Engineer: The target is a ubiquitin-like domain-containing protein from Echinostomatoidea: MKVFVRLATGDIVSKTVEPEAIVIETLKQHCVDQADPHPERLAFFIGSRRVKKDDQFRNFSGSVFPIFEVMHLWRGLSISEDDDAPDPKPEAVQGDCKN

The starting design is a 94-residue minibinder: SVLREIDRLLREGIRLAERDPERAIRIVREIIRIIRERGLAEEFPKVKTILEMAEEAARKARRMSRAMLRNVLVYMYGNFRTLSPPFRKKYGLQ

Modelled complex:
């Protein structure tokens, strides 16, 4: 299954993917392989939608021309869901406590 | 210059996509012809992707909405505008 991806640089590339593959995992790995400086800040979109963590490429097979967008979400950068939300820090894997 | 011609075609295609989609698709086919004739996709990955998008759009022309065609042309133009300055100078794009 062929898809197009607009990278955070603004460049568009084509990629052949398995329909069952998880979109975010696949595209994030591609960005990591291209030495993205802030992979923890990556967010993925198709059209006006944000791609969800469990979405597979086949979930978008109804689109005639699927183009995914990759962006870095920084503090103060507004996307439709969060106007002032900072990028999340790494989750508290080491015992950072918050309630 | 060839890049000025591609730039003009992309801008015209975007302008026409919703009001005259048949003419916009003919523009897409013209872009395909120019890129292939001049061998631009073999030299530059960004142009290779533009060619692939143009070919896919021409193949799917009857299935795409006018808005989708416009979006594809906008994405092609975005990729075109981000060509490196040395490439743009070499092929006469300022």
């Amino acid at each position: 299954m062929k898809v197009f991806v607009r990278l955070a640089t603004g460049d568009i590339v084509s990629k052949t993917v398995e329909p069952e593959a998880i979109v975010i995992e696949t595209l994030k790995q591609h960005c990591v392989d291209q030495a993205d400086p802030h992979p923890e800040r990556l967010a993925f979109f198709i059209g006006s939608r944000r791609v969800k963590k469990d979405d597979q490429f086949r979930n978008f097979s109804g689109s005639v021309f699927p183009i995914f967008e990759v962006m870095h979400l920084w503090r103060g950068l507004s996307i439709s869901e969060d106007d002032d939300a900072p990028d999340p820090k790494p989750e508290a894997v080491q015992g950072d406590c918050k309630n | 210059s060839v890049l000025r011609e591609i730039d003009r075609l992309l801008r015209e295609g975007i302008r026409l996509a919703e009001r005259d989609p048949e003419r916009a698709i003919r523009i897409v086919r013209e872009i395909i012809r120019i890129i292939r004739e001049r061998g631009l996709a073999e030299e530059f990955p960004k142009v290779k992707t533009i060619l692939e998008m143009a070919e896919e759009a021409a193949r799917k022309a009857r299935r795409m909405s006018r808005a989708m065609l416009r979006n594809v042309l906008v994405y092609m133009y975005g990729n075109f505008r981000t060509l490196s300055p040395p490439f743009r100078k070499k092929y006469g794009l300022q």

How does it sit?

Analyst: All structures and binding effects here are computed predictions, not measurements. The binder's third and fourth helices lie against the target's strands and an adjoining loop. Binder Met53 nestles among target Phe4, Ile12 and Phe65, while binder Lys60, Arg63, Met68 and Val72 meet the loop at Val64 and Phe65. Binder Lys46, Thr49, Asn79 and Thr82 gather around target Asp11 and Ile12, and binder Tyr75 reaches target Arg6, Ile12, Ile67 and Glu69.

Engineer: Call the best design so far the reference, with each change made on it. Where does K46I stand?

Analyst: Behind the reference in predicted binding. Binder Lys46 forms a salt bridge with target Asp11, whereas isoleucine finds no lasting contact, and binder Thr82 also loses its hydrogen bond to that aspartate. Leaving the acid without these partners probably explains the decline.

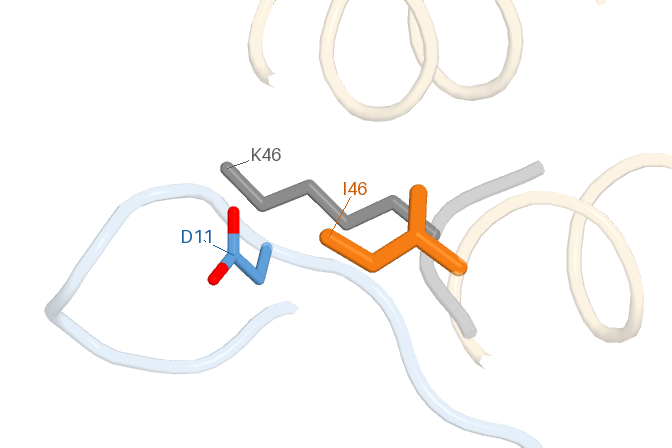
K46I beside target Asp11, with the old side chain gray, the new one orange and target residues blue. Each close-up shows one of several predicted models, with close polar atoms joined by dashes; the text counts only contacts that most of the models share.

Engineer: Is Y77K a stronger binder than the reference, or a weaker one?

Analyst: Neither; it is predicted to bind about equally. The pose shifts, but neither side chain steadily touches the target from this fourth-helix position. The starting design remains the reference.

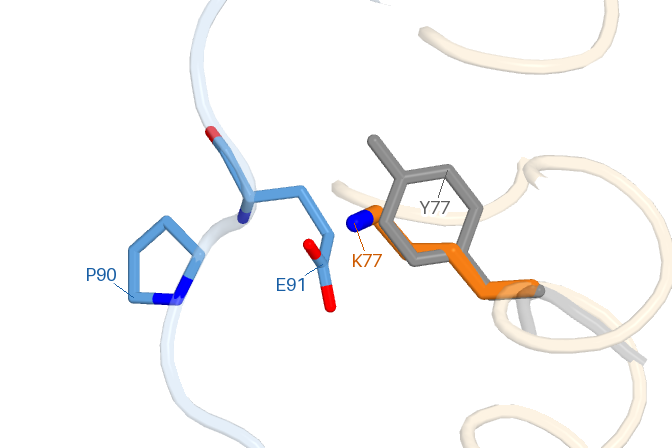
Y77K with target Pro90 and Glu91, the old binder laid onto the new pose.

Engineer: What is the binding consequence of K60R/N79H?

Analyst: None predicted, or nearly none. In a shifted pose, binder Arg60 adds contacts with target Ser63, Phe65 and Pro66, while His79 keeps the asparagine's contacts. Binder Glu52 gains a salt bridge to target Lys2, but binder Arg63 leaves target Val64. Gains and losses may cancel, and neither change stays.

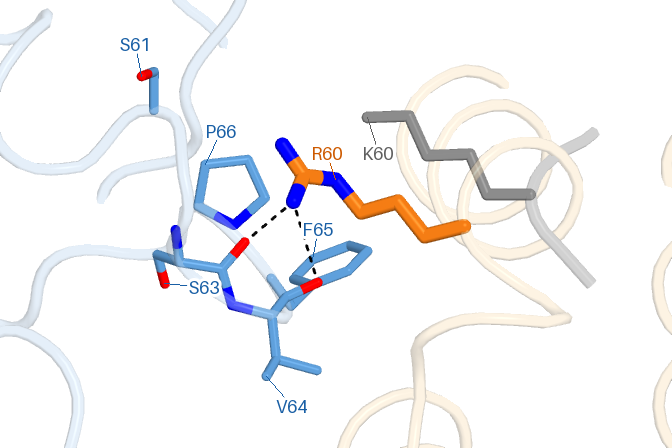
K60R beside target Ser63, Val64, Phe65 and Pro66.

Engineer: Sort N71R/Y75H: stronger binder, weaker binder, or no change.

Analyst: Stronger binder, by prediction, and the new reference. On the fourth helix, Asn71 has no steady partner, while Arg71 forms a salt bridge with target Glu69. Binder His75 preserves the tyrosine's packing but hydrogen-bonds to target Arg6 instead of Glu69. The charge pairing plausibly helps, though neither change can take the credit alone.

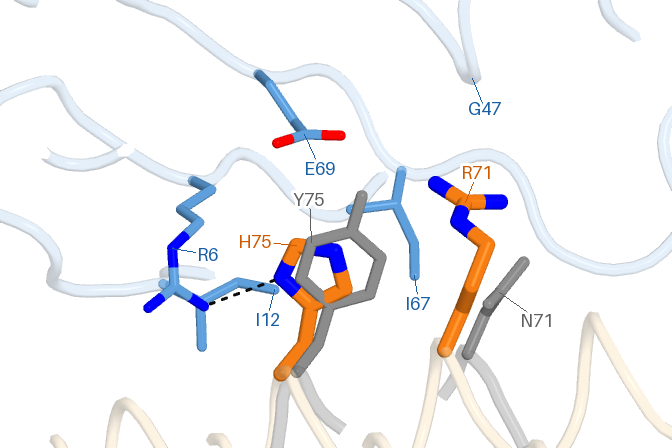
N71R/Y75H with target Arg6, Ile12, Ile67 and Glu69.

Engineer: Where does E52D stand against that reference?

Analyst: Behind it, as modelled. Binder Glu52, on the third helix, rests against target Phe4 and hydrogen-bonds to Ser14. The shorter aspartate keeps both and adds a salt bridge to target Lys2, while binder His75 loses target Glu69. These contacts don't clearly explain the decline.

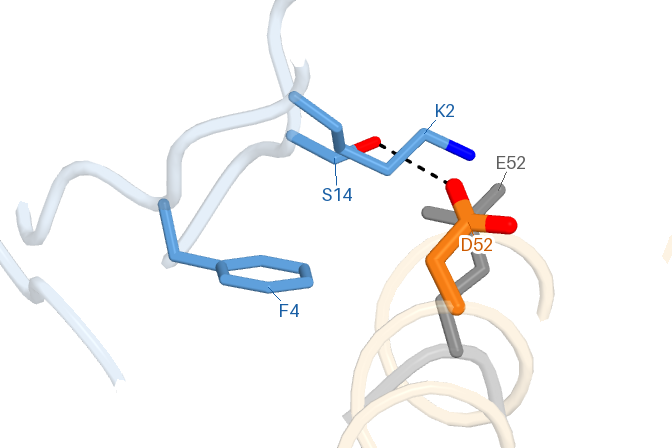
E52D with target Lys2, Phe4 and Ser14.

Engineer: Is E52D/G78D/T82I stronger or weaker?

Analyst: Weaker, by prediction. Binder Asp52 holds target Ser14 but loses Phe4, and Asp78, like the glycine it replaces, only grazes target Arg6. Binder Ile82 lacks the hydroxyl for threonine's hydrogen bond to target Asp11. Binder His75 also loses target Arg6, so several losses could contribute.

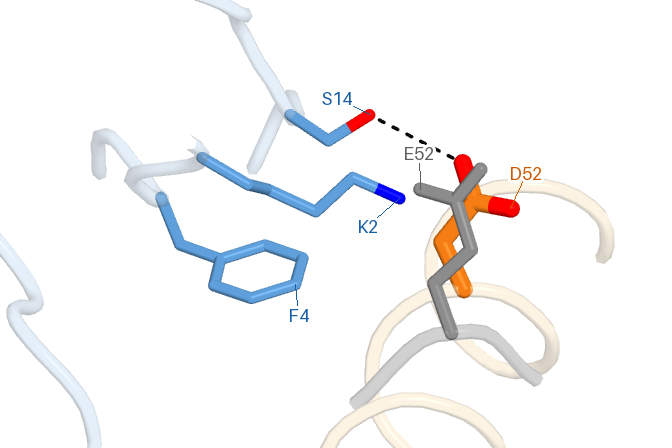
This design's E52D change beside target Lys2, Phe4 and Ser14.

Engineer: Briefly, what effect does E56I/H75Y have on binding?

Analyst: Essentially none is predicted, so the reference stays. Binder Ile56 lies against target Phe4 and Phe65 as the glutamate does, suggesting that this packing needs no charge. Binder Tyr75 hydrogen-bonds to target Glu69 instead of Arg6, and binder Met64 slips off target Phe65.

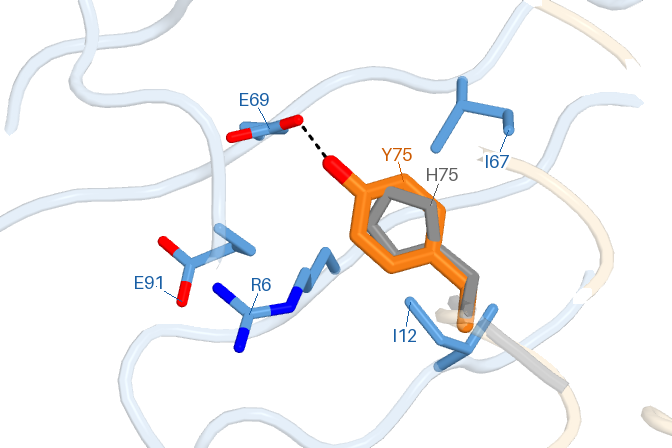
H75Y with target Arg6, Ile12, Ile67 and Glu69, the old binder laid onto the new pose.

Engineer: Which bin takes R63K/H75F: stronger, weaker or unchanged?

Analyst: Weaker, as computed. Binder Lys63 still touches target Val64. Binder Phe75 keeps the histidine's packing but cannot make its hydrogen bond to target Arg6. A ring with a polar group may better suit these charged neighbours, although R63K could also matter.

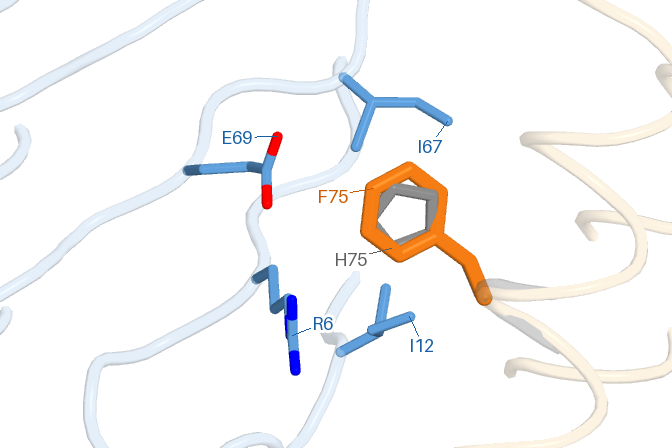
H75F among target Arg6, Ile12, Ile67 and Glu69.

Engineer: Where does K60R stand on its own?

Analyst: Behind the reference in the predictions. Arginine keeps the lysine's bond to the target's Val64 backbone, adds one to Ser61, and moves its packing from Val64 to Pro66. Meanwhile binder Arg63 loses target Val64 and binder His75 loses target Arg6, which may outweigh the gains.

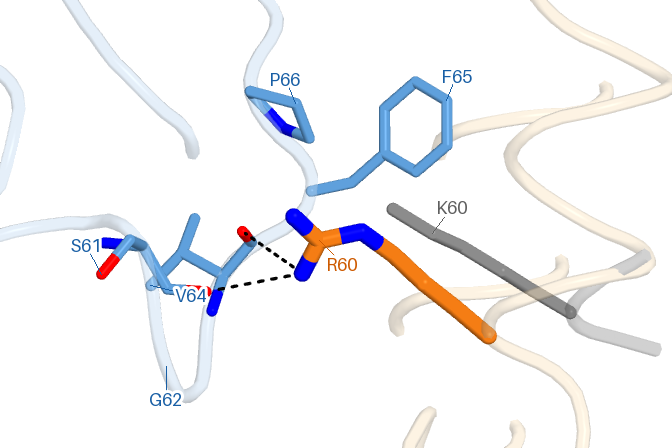
K60R beside target Ser61, Val64 and Pro66.

Engineer: Which better describes N79Y, stronger or weaker?

Analyst: A stronger predicted binder, and it becomes the reference. Asn79, on the binder's fourth helix, touches target Ile12 and bonds to its backbone. Tyrosine instead lies across target Asp11 and Ile12, while binder Thr49 picks up a bond to the Ile12 backbone. The broad ring probably covers this strand better, and the gain comes despite binder His75 losing target Arg6.

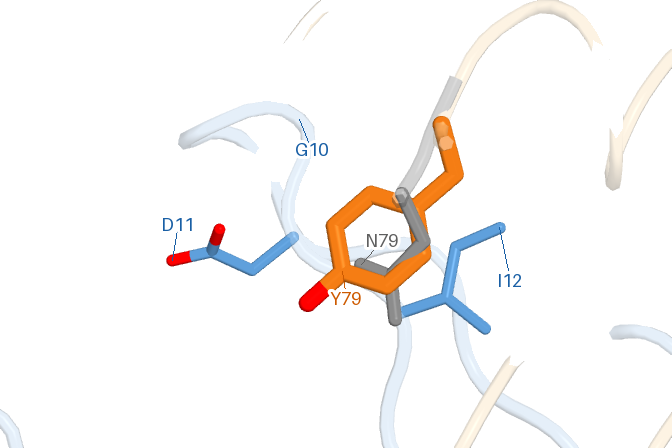
N79Y with target Gly10, Asp11 and Ile12.

Engineer: Give me a word for the effect of M53Q/H75S/Y79N.

Analyst: Decline, and a large predicted one. No reliable pose emerges, so the new contacts are unknown. The changes remove the methionine between target Phe4, Ile12 and Phe65, along with the rings covering target Ile67 and Ile12. Lost packing is a likely cause, but I can't apportion it.

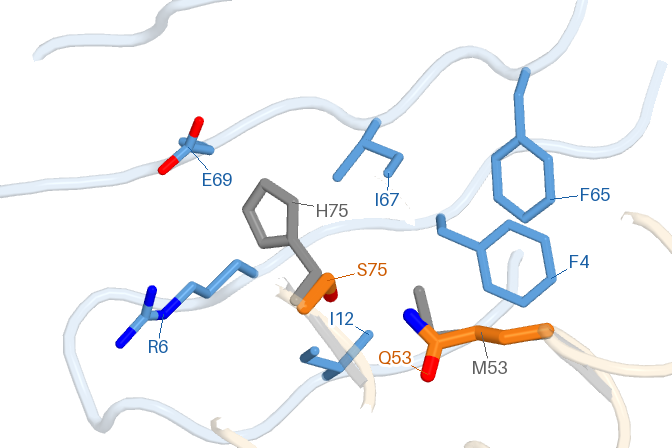
M53Q/H75S with target Phe4, Ile12, Phe65 and Ile67, the variant laid onto the earlier pose.

Engineer: Sort M68E/Y79Q as stronger, weaker or unchanged.

Analyst: Weaker, by a wide predicted margin. Binder Glu68 trades methionine's packing against target Phe65 for contact with Val64 and a bond to its backbone. Binder Gln79 bonds to the target's Ile12 backbone but no longer covers Asp11. Losing the ring may hurt, though the changes aren't separated.

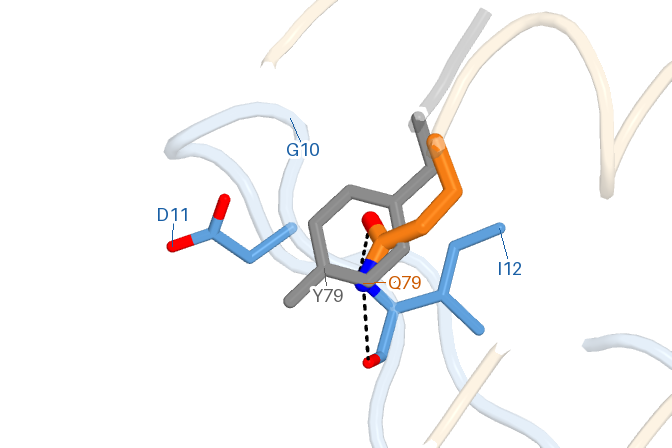
Y79Q beside target Gly10, Asp11 and Ile12.

Engineer: How does E56L/R63F/R81L compare with the reference?

Analyst: Far behind in modelled binding. Binder Leu56 still meets target Phe4 and Phe65, binder Phe63 still meets target Val64, and binder Leu81 brushes target Asn99 where arginine has no steady partner. Binder Lys60 loses its bond to the target's Val64 backbone, but the contacts hardly explain so large a drop.

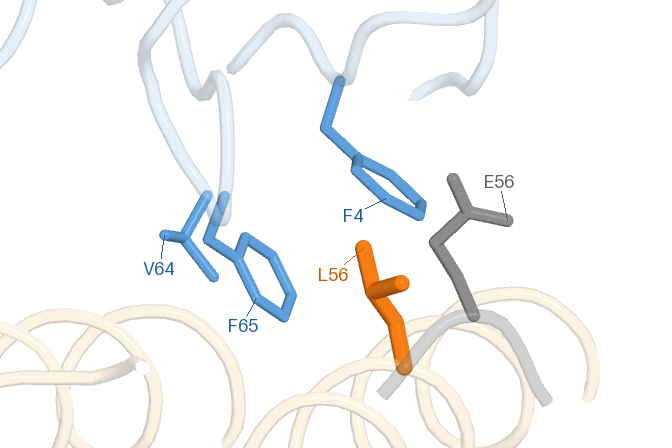
E56L with target Phe4, Val64 and Phe65.

Engineer: Is K60R/M68E/V72A a stronger binder or a weaker one?

Analyst: Stronger, the predictions say, and all three changes enter the reference. Binder Arg60 keeps the backbone bond to target Val64 and reaches Pro66. Binder Glu68 moves its packing to target Val64 and bonds to the Phe65 backbone, while binder Ala72 still touches Phe65. Binder Ala57 and Arg71 also gain contacts with that residue. The smaller alanine may let the loop settle closer. Since K60R and M68E each appear in weaker designs, context seems to matter.

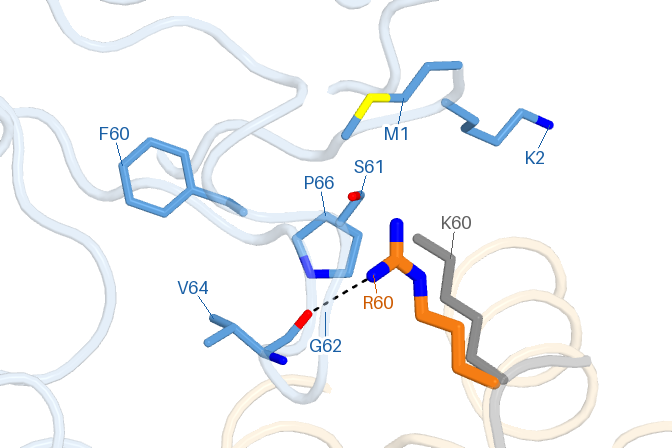
K60R with target Ser61, Val64 and Pro66, the old binder laid onto the new pose.

Engineer: What does A57R/E68K do to binding?

Analyst: Decline is predicted, a steep one, with no trustworthy pose. In the reference, binder Ala57 and Glu68 both meet target Phe65. A bulky arginine could crowd it, and the charge reversal could disrupt the contacts with the loop, but both explanations are inferences.

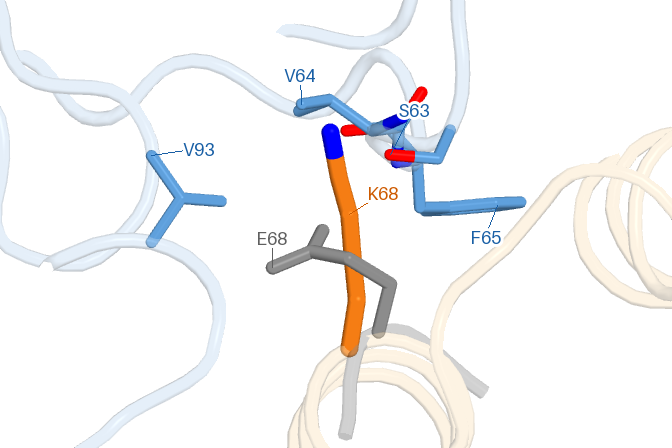
E68K with target Ser63, Val64 and Phe65, the variant laid onto the earlier pose.

Engineer: Does R71F go under stronger, weaker or no change?

Analyst: Much weaker, as computed. Phenylalanine keeps the contact with target Gly47 and adds packing against Phe65 and Ile67, but cannot make arginine's bond to the Phe65 backbone. Binder Ala57 and Glu68 lose their Phe65 contacts too. Extra hydrophobic contact apparently can't replace that polar arrangement.

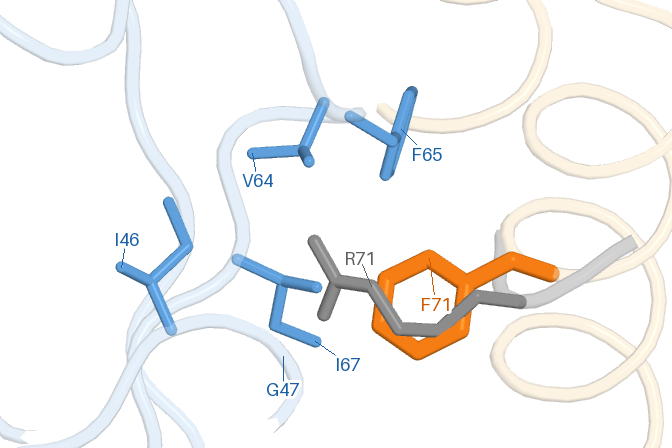
R71F among target Gly47, Phe65 and Ile67.

Engineer: Where does A57M stand?

Analyst: About level with the reference in predicted binding, so alanine stays. Both side chains touch target Phe65 from the third helix, and the longer methionine finds no further partner.

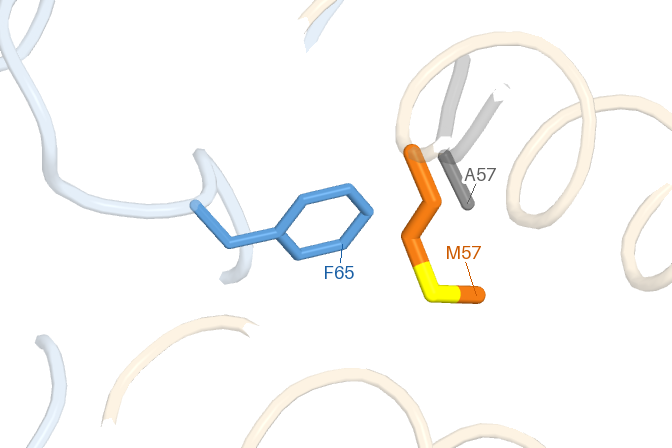
A57M beside target Phe65.

Engineer: Which design is best overall?

Analyst: The one carrying K60R/M68E/N71R/V72A/Y75H/N79Y, which has a confidently modelled interface and is predicted to bind far better than the start: SVLREIDRLLREGIRLAERDPERAIRIVREIIRIIRERGLAEEFPKVKTILEMAEEAARRARRMSRAELRRALVHMYGYFRTLSPPFRKKYGLQ

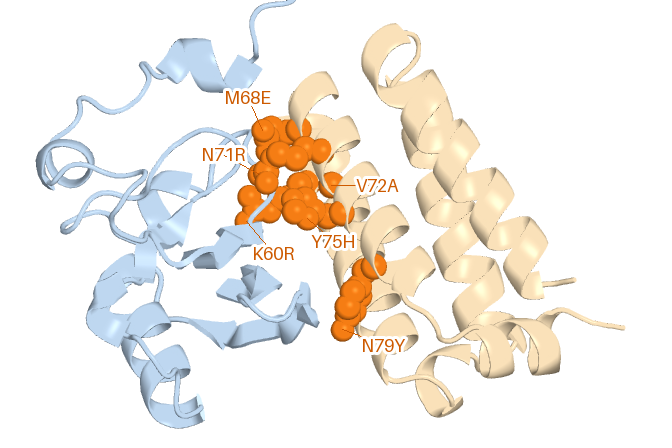
The whole final complex, with the target pale blue, the binder pale orange and side chains that differ from the start as orange spheres.

Engineer: What does this target want from a binder?

Analyst: The predictions favor a covered hydrophobic patch with polar contacts around it. Binder Met53 spans target Phe4, Ile12 and Phe65, supported by binder Thr49, Glu56, Ala57 and Ala72, with methionine tolerated at 57. Tyrosine at binder 79 is the one gain isolated to a single change; it covers target Asp11 and Ile12, and in the final model also bonds to the Ile12 backbone. A polar ring such as histidine appears to suit binder 75, and glutamate beats aspartate at 52. Binder Arg60, Arg63, Glu68 and Arg71 supply long polar side chains that hydrogen-bond to the target loop's backbone.

The predictions disfavor phenylalanine at binder 71 and, at least in the starting design, isoleucine at 46. Less directly, they argue against stripping the packing from 53, 75 and 79 together, or placing positive charges at both 57 and 68. They favor Arg60 only in the company of Glu68 and Ala72, so the binder positions facing the loop are best judged as a group.